The target is a dienelactone hydrolase family protein from Sinorhizobium, possibly one domain of it: MATVILFHSVYGLRPFERAVAERLAVAGHEVFTPDLYEGRVASSIDEGFAIKEEIGWRALCERAERAVAGLPADAVLGGFSMGAAVAASLWPKRPETAGVLFLHSIAEIPANARPGVPVQVHLADPDVFEPADEVTAWRSAAETTPIDLEVFTYAGAGHLYTDATLPDYDSEAAHLTWSRVERCLAAL

The starting design is a 65-residue minibinder: MLEEFLKSLKDEGFVLFKPIIGDNGKLVLFFKNSEDGTYIVVIVDLTSPDLAFEVFRYPDSEWKI

Predicted structure:
């Protein structure tokens, strides 16, 4: 059993993230899905950016920090695209995290990452939002860190392929992603 | 105004990598400057007679969707 934190994408907290949380809860984990947008959701990318800019990045990350302050120091940090960047912003302040889940996006690995901490990255490939050369450079940099890294790529999937409410969705890639995430969490 | 702004982005080394047209009359343009790793997102209101637009500038991690 792990405590797992999953931060939402630019779309806000939607039934999608709650369905993922329910799946992991059935697998025996305690899952938290902070609502960084405080009840607001976007139906389009432009609406999502408008909400994000109204809040501001610093304030968004401060909301994330407050939302998890009462959770175990070893809670898993995870997120979907924008949410992966939010998780990464917390990681230097939560070095005891049991593991890190970067879904749909690479994100920063802090200098104080605990040696041997498991990190799973799940990416569509090709993905204009995560170009292959940037991922390759990121992986090379990650090799100089003491983390236990796994990077999985999903050919032909869209950027947010785990989200069944979007045209990006790829059911086979999504199913495989959650199977791999569940295996990672079970081994913690 | 939009044309002049887009030309200035090109002159600064920004390259358009993704346009998204929504059914809400908005055009979202994603630009990257590979020299310094910054991103610009331009949101154009296609229903506006003057093509009103907003500009958001990000370091790498803050632009994510």

The site combines a helical stretch of the target, carrying I45, D46, F49, K52, E53 and W57, with loop residues including V10, S81, V128, F129 and H159. The binder meets it with a four-stranded sheet and a C-terminal tail. All structures and binding changes here are computed by a model, and none is measured. Each mutant is compared with the baseline, the best design so far.

Is E62->K affinity-enhancing, affinity-reducing or affinity-neutral? Strongly affinity-reducing, the model predicts. In the binder's tail, E62 lies against target W57 and makes a backbone hydrogen bond to target K52. The mutant has no reliable docked position, perhaps because reversing the charge near a target lysine is unfavorable.

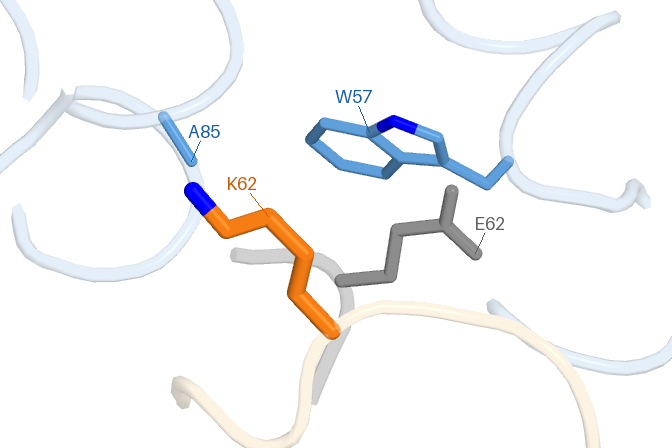
E62->K near target W57 and A85, with the old side chain gray, the new one orange and target residues blue. Dashes in these pictures mark polar contacts in a single prediction; the text goes by what most predictions agree on, which may be fewer bonds.

What is the verdict on G22->S: tighter, looser or the same binding? Looser, as modelled. Glycine in the first strand has no steady target contact. Serine adds a hydrogen bond to target D46, but binder N24 loses its bond to target S44, so the new bond may come at the expense of the neighboring loop's fit.

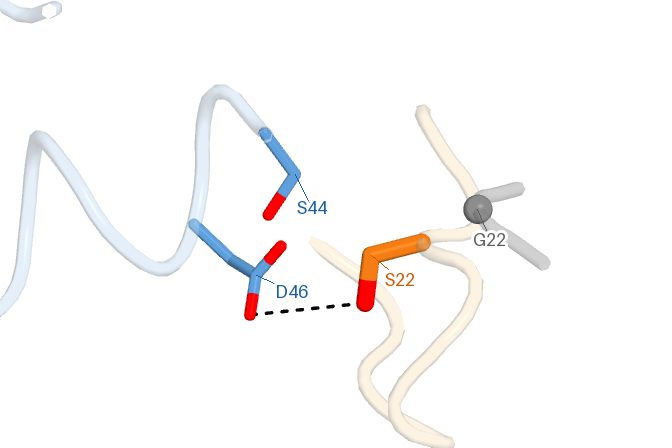
G22->S beside target S44 and D46.

Does F30->V leave binding unchanged? No, predicted binding falls sharply. From the second strand, F30 rests against target F49 and F129. Valine is probably too short to bridge those rings, and the model cannot place the mutant with confidence.

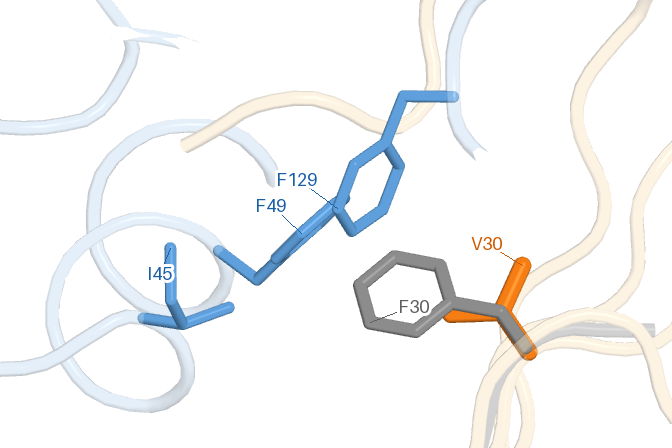
F30->V, laid onto the baseline's pose, with target I45, F49 and F129.

Does Y39->L damage binding to the target? It does; computed binding suffers badly. Y39, in the third strand, hydrogen-bonds to target E134. Leucine has neither the hydroxyl nor the ring, and either loss could explain why the docking becomes uncertain.

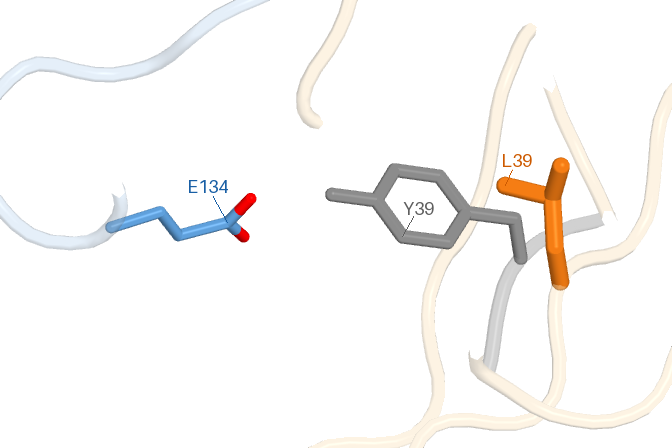
Y39->L near target E134.

What does E62->W do to binding? It greatly weakens predicted binding. A second tryptophan might seem a natural partner for target W57, yet no trustworthy complex emerges. Like lysine, it removes the acidic group, and it adds bulk too.

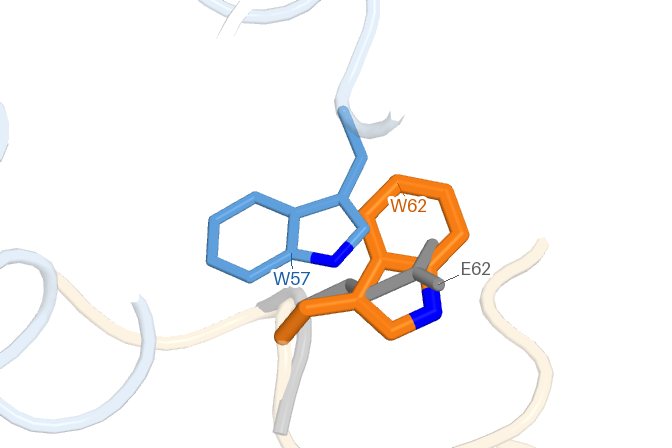
E62->W beside target W57.

Is it true that I65->V would leave binding unaffected? No, binding is expected to rise. Valine at the binder's C-terminus keeps isoleucine's backbone hydrogen bonds to target V10 and S81, and still touches target V10, I45, F49, F129 and H159. Elsewhere, binder I20 now reaches target I45, and binder F56 reaches target F49. One fewer carbon may let the sheet settle closer. This mutant becomes the baseline.

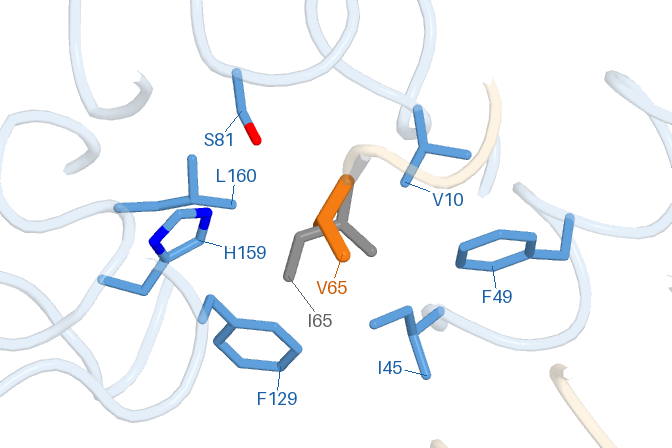
I65->V among target V10, I45, F49, S81, F129, H159 and L160.

Does F17->S enhance affinity, reduce it or neither? It reduces modelled affinity severely. F17, in the first strand, covers target V128 and F129. A small polar serine would leave that greasy patch exposed, which may be why the mutant finds no convincing position.

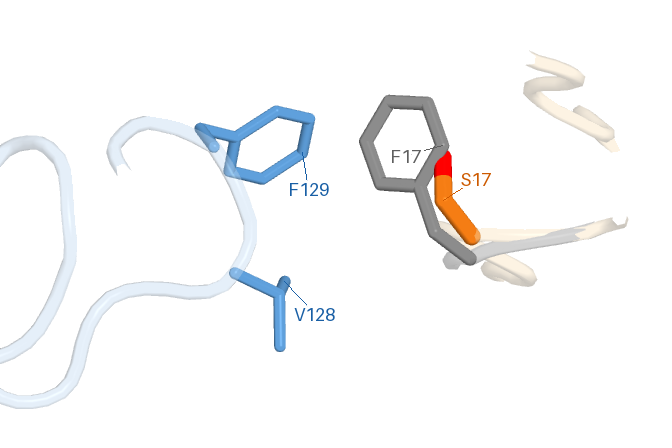
F17->S, laid onto the baseline's pose, with target V128 and F129.

Is binding tighter, looser or the same with I43->K? Far looser, by prediction. I43, in the third strand, presses against target D46. Lysine could in principle pair with that aspartate, but the complex becomes unreliable. A long, charged side chain may fit poorly where a compact, strand-favoring one sat.

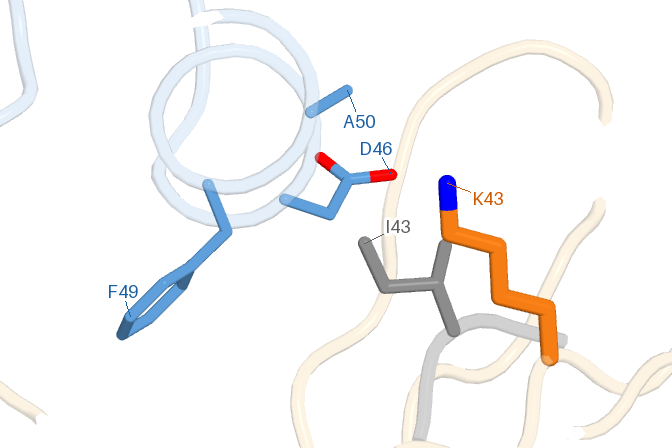
I43->K near target D46, F49 and A50.

Is binding unchanged by K10->E? Yes, essentially unchanged in the model. Neither residue at this position in the binder's helix makes steady contact with the target, which likely explains why the charge reversal matters so little. The substitution is not carried forward.

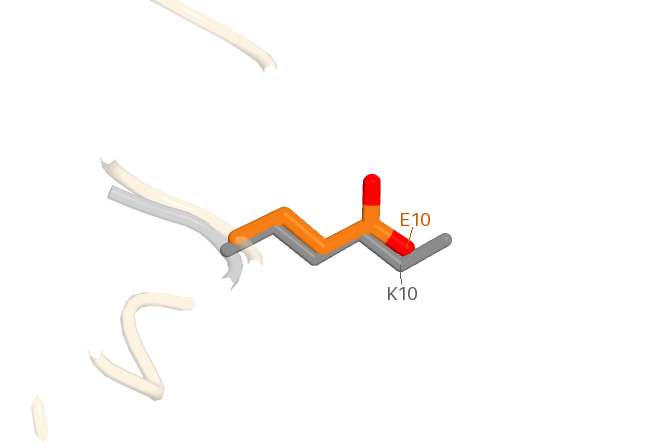
K10->E, with no target residue close enough to draw.

Does I43->Y harm binding? It does; predicted binding suffers heavily. Isoleucine's contact with target D46 gives way to an arrangement the model cannot settle. Tyrosine and lysine are both longer and more polar than isoleucine, suggesting a snug spot that suits a compact hydrophobic residue.

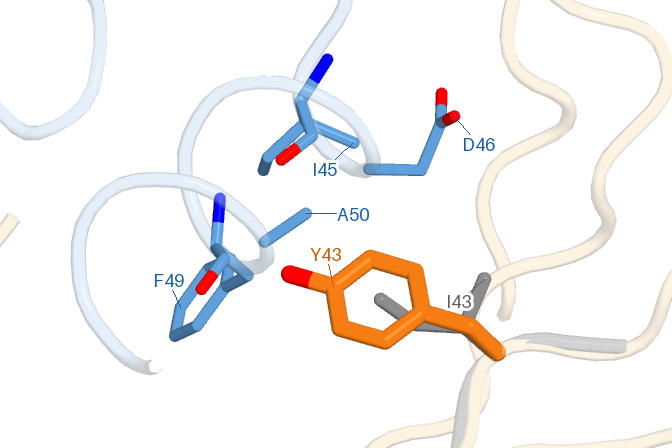
I43->Y, laid onto the baseline's pose, with target I45, D46, F49 and A50.

How does F56->P affect binding? It weakens computed binding drastically. F56, in the fourth strand, leans on target F49 and E53. Proline removes the aromatic ring and the backbone NH that strands use for pairing, so the doubtful docking could reflect lost contact, a distorted sheet or both.

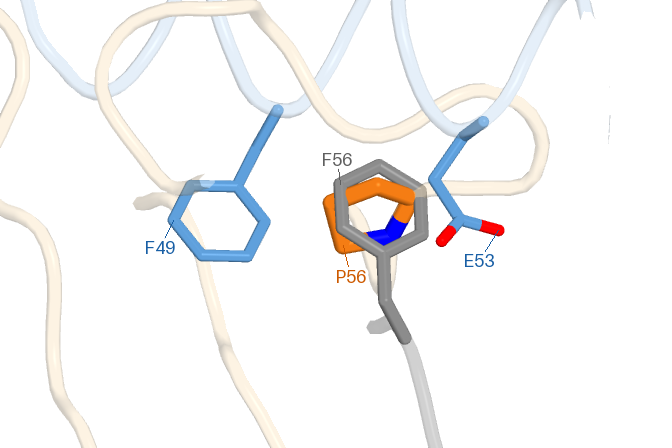
F56->P, laid onto the baseline's pose, with target F49 and E53.

Would Y58->F leave binding unaffected? No, predicted binding would drop steeply, with no dependable complex. In the baseline, this fourth-strand tyrosine lies along target F49 and K52, contacts that phenylalanine should also manage, so they do not explain the result. The missing hydroxyl is the likely cause: Y58 hydrogen-bonds to target E53 in the starting design, although that bond is not seen in the current baseline.

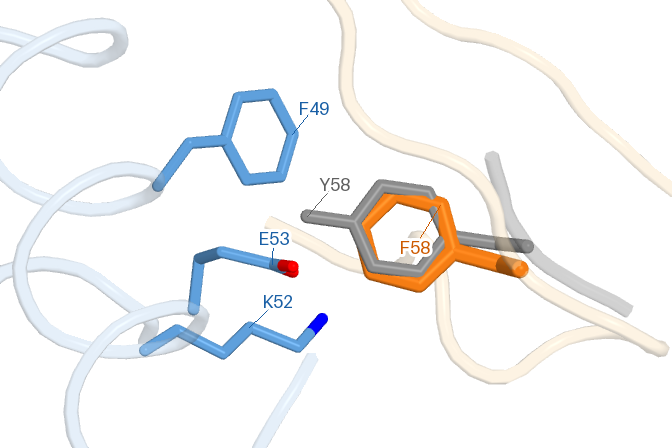
Y58->F beside target F49, K52 and E53.

Is E62->F affinity-enhancing, affinity-reducing or affinity-neutral? Strongly affinity-reducing, as computed. Glutamate's contacts with target K52 and W57 again give way to an uncertain placement. A ring smaller than tryptophan's is evidently no substitute for the acid either.

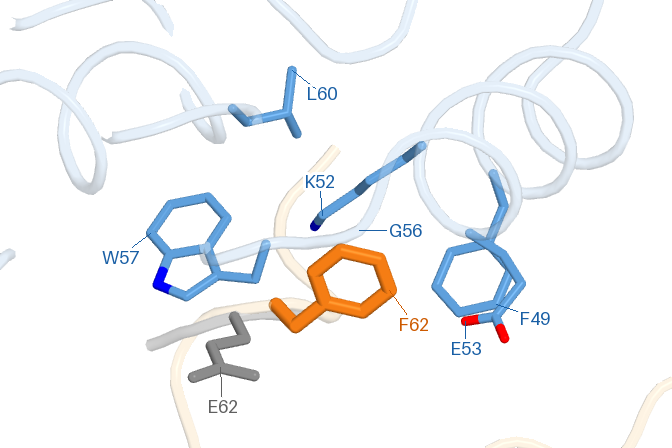
E62->F near target F49, K52, E53 and W57.

What is the verdict on W63->F: tighter, looser or the same? Tighter, the model predicts. Tryptophan in the tail touches only target F129, while phenylalanine touches both F49 and F129. Binder F56 gains contact with target A50, and binder K64 nestles against target S81 and S105, although binder V65 no longer rests against target V10. The smaller ring seems to fit better between the two target phenylalanines. This mutant becomes the baseline, retaining V65.

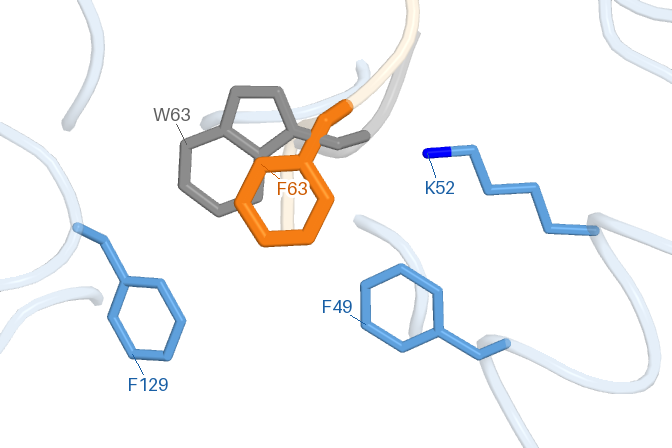
W63->F with target F49, K52 and F129.

Does F56->Y leave binding unchanged? Yes, modelled binding is about the same. Tyrosine keeps phenylalanine's contacts with target F49, A50 and E53, and its hydroxyl gains no bond to the target. Unlike proline, it preserves the ring and a normal backbone, which appears to be enough. The baseline keeps F56.

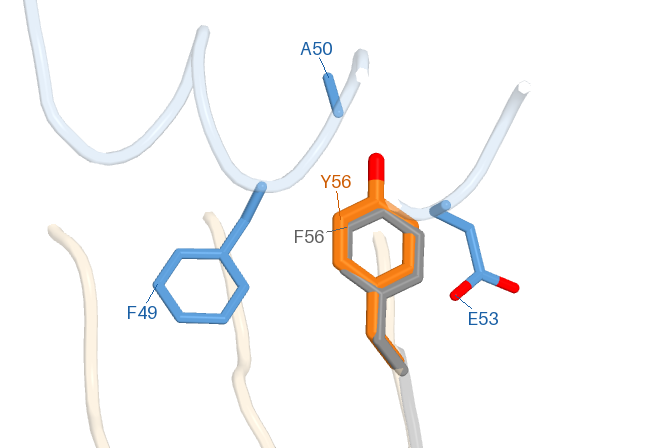
F56->Y against target F49, A50 and E53.

Does E62->L damage binding? It does; predicted binding suffers greatly. Leucine keeps both the backbone bond to target K52 and the contact with target W57, and binder D60 even ceases to sit near the like charge of target E134. These contacts do not explain the loss. All four replacements of E62 remove its negative charge, so that charge may matter, though no salt bridge is seen.

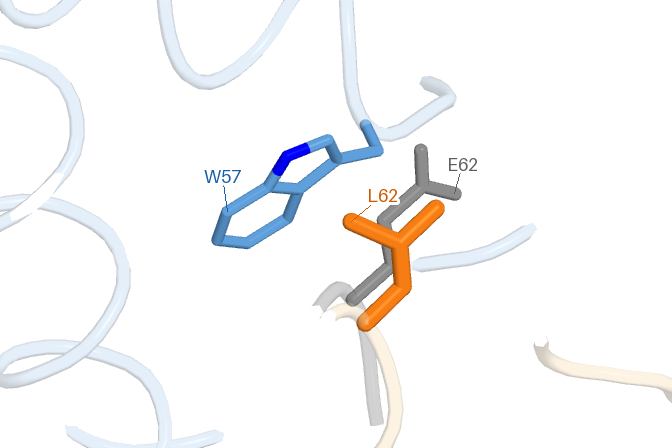
E62->L beside target W57.

What does E54->D do to binding? Nothing notable; computed binding holds steady. Neither acid at this fourth-strand position has a lasting contact with the target, so shortening the side chain changes little. The baseline keeps E54.

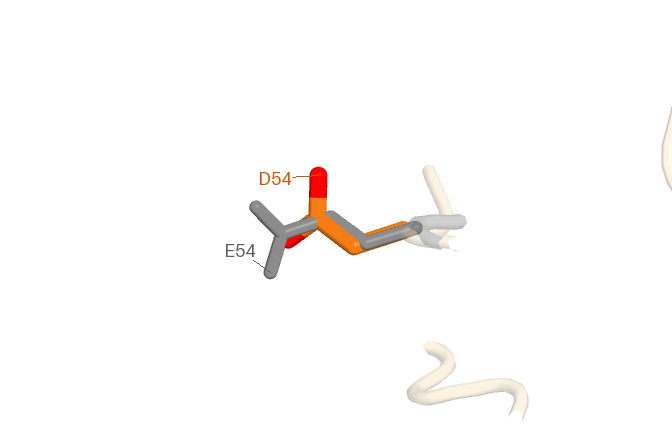
E54->D, with no target residue near enough to show.

The best design carries I65->V and W63->F. Its modelled interface is confident, and it is predicted to bind far better than the start: MLEEFLKSLKDEGFVLFKPIIGDNGKLVLFFKNSEDGTYIVVIVDLTSPDLAFEVFRYPDSEFKV

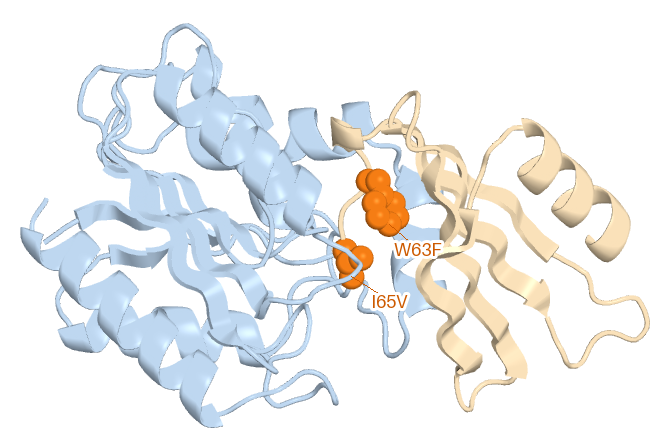
The final complex, with the target pale blue, the binder pale orange and the side chains that differ from the start as orange spheres.

The predictions favor a binder that surrounds target F49 and F129 with well-fitted hydrophobic side chains. On the binder, that means phenylalanine at 17 and 30, phenylalanine or tyrosine at 56, and a compact isoleucine at 43 against target D46. In the tail, slightly smaller residues do better: phenylalanine at 63, and valine at 65 with its backbone bonded to target V10 and S81.

Polar groups appear to matter as well. The model prefers glutamate at binder position 62 and tyrosine at 58 and 39, even though Y39's bond to target E134 is absent from the final complex. Binder K32 and K64 form salt bridges to target E134 and E130, but neither is tested by substitution. Binder positions 10 and 54 tolerate the changes tried, without predicted gain. The predictions argue against trading the aromatics at 17 and 30 for small residues, lengthening position 43, putting proline at 56, removing the acid at 62, or replacing G22 with a serine that gains one hydrogen bond while another is lost.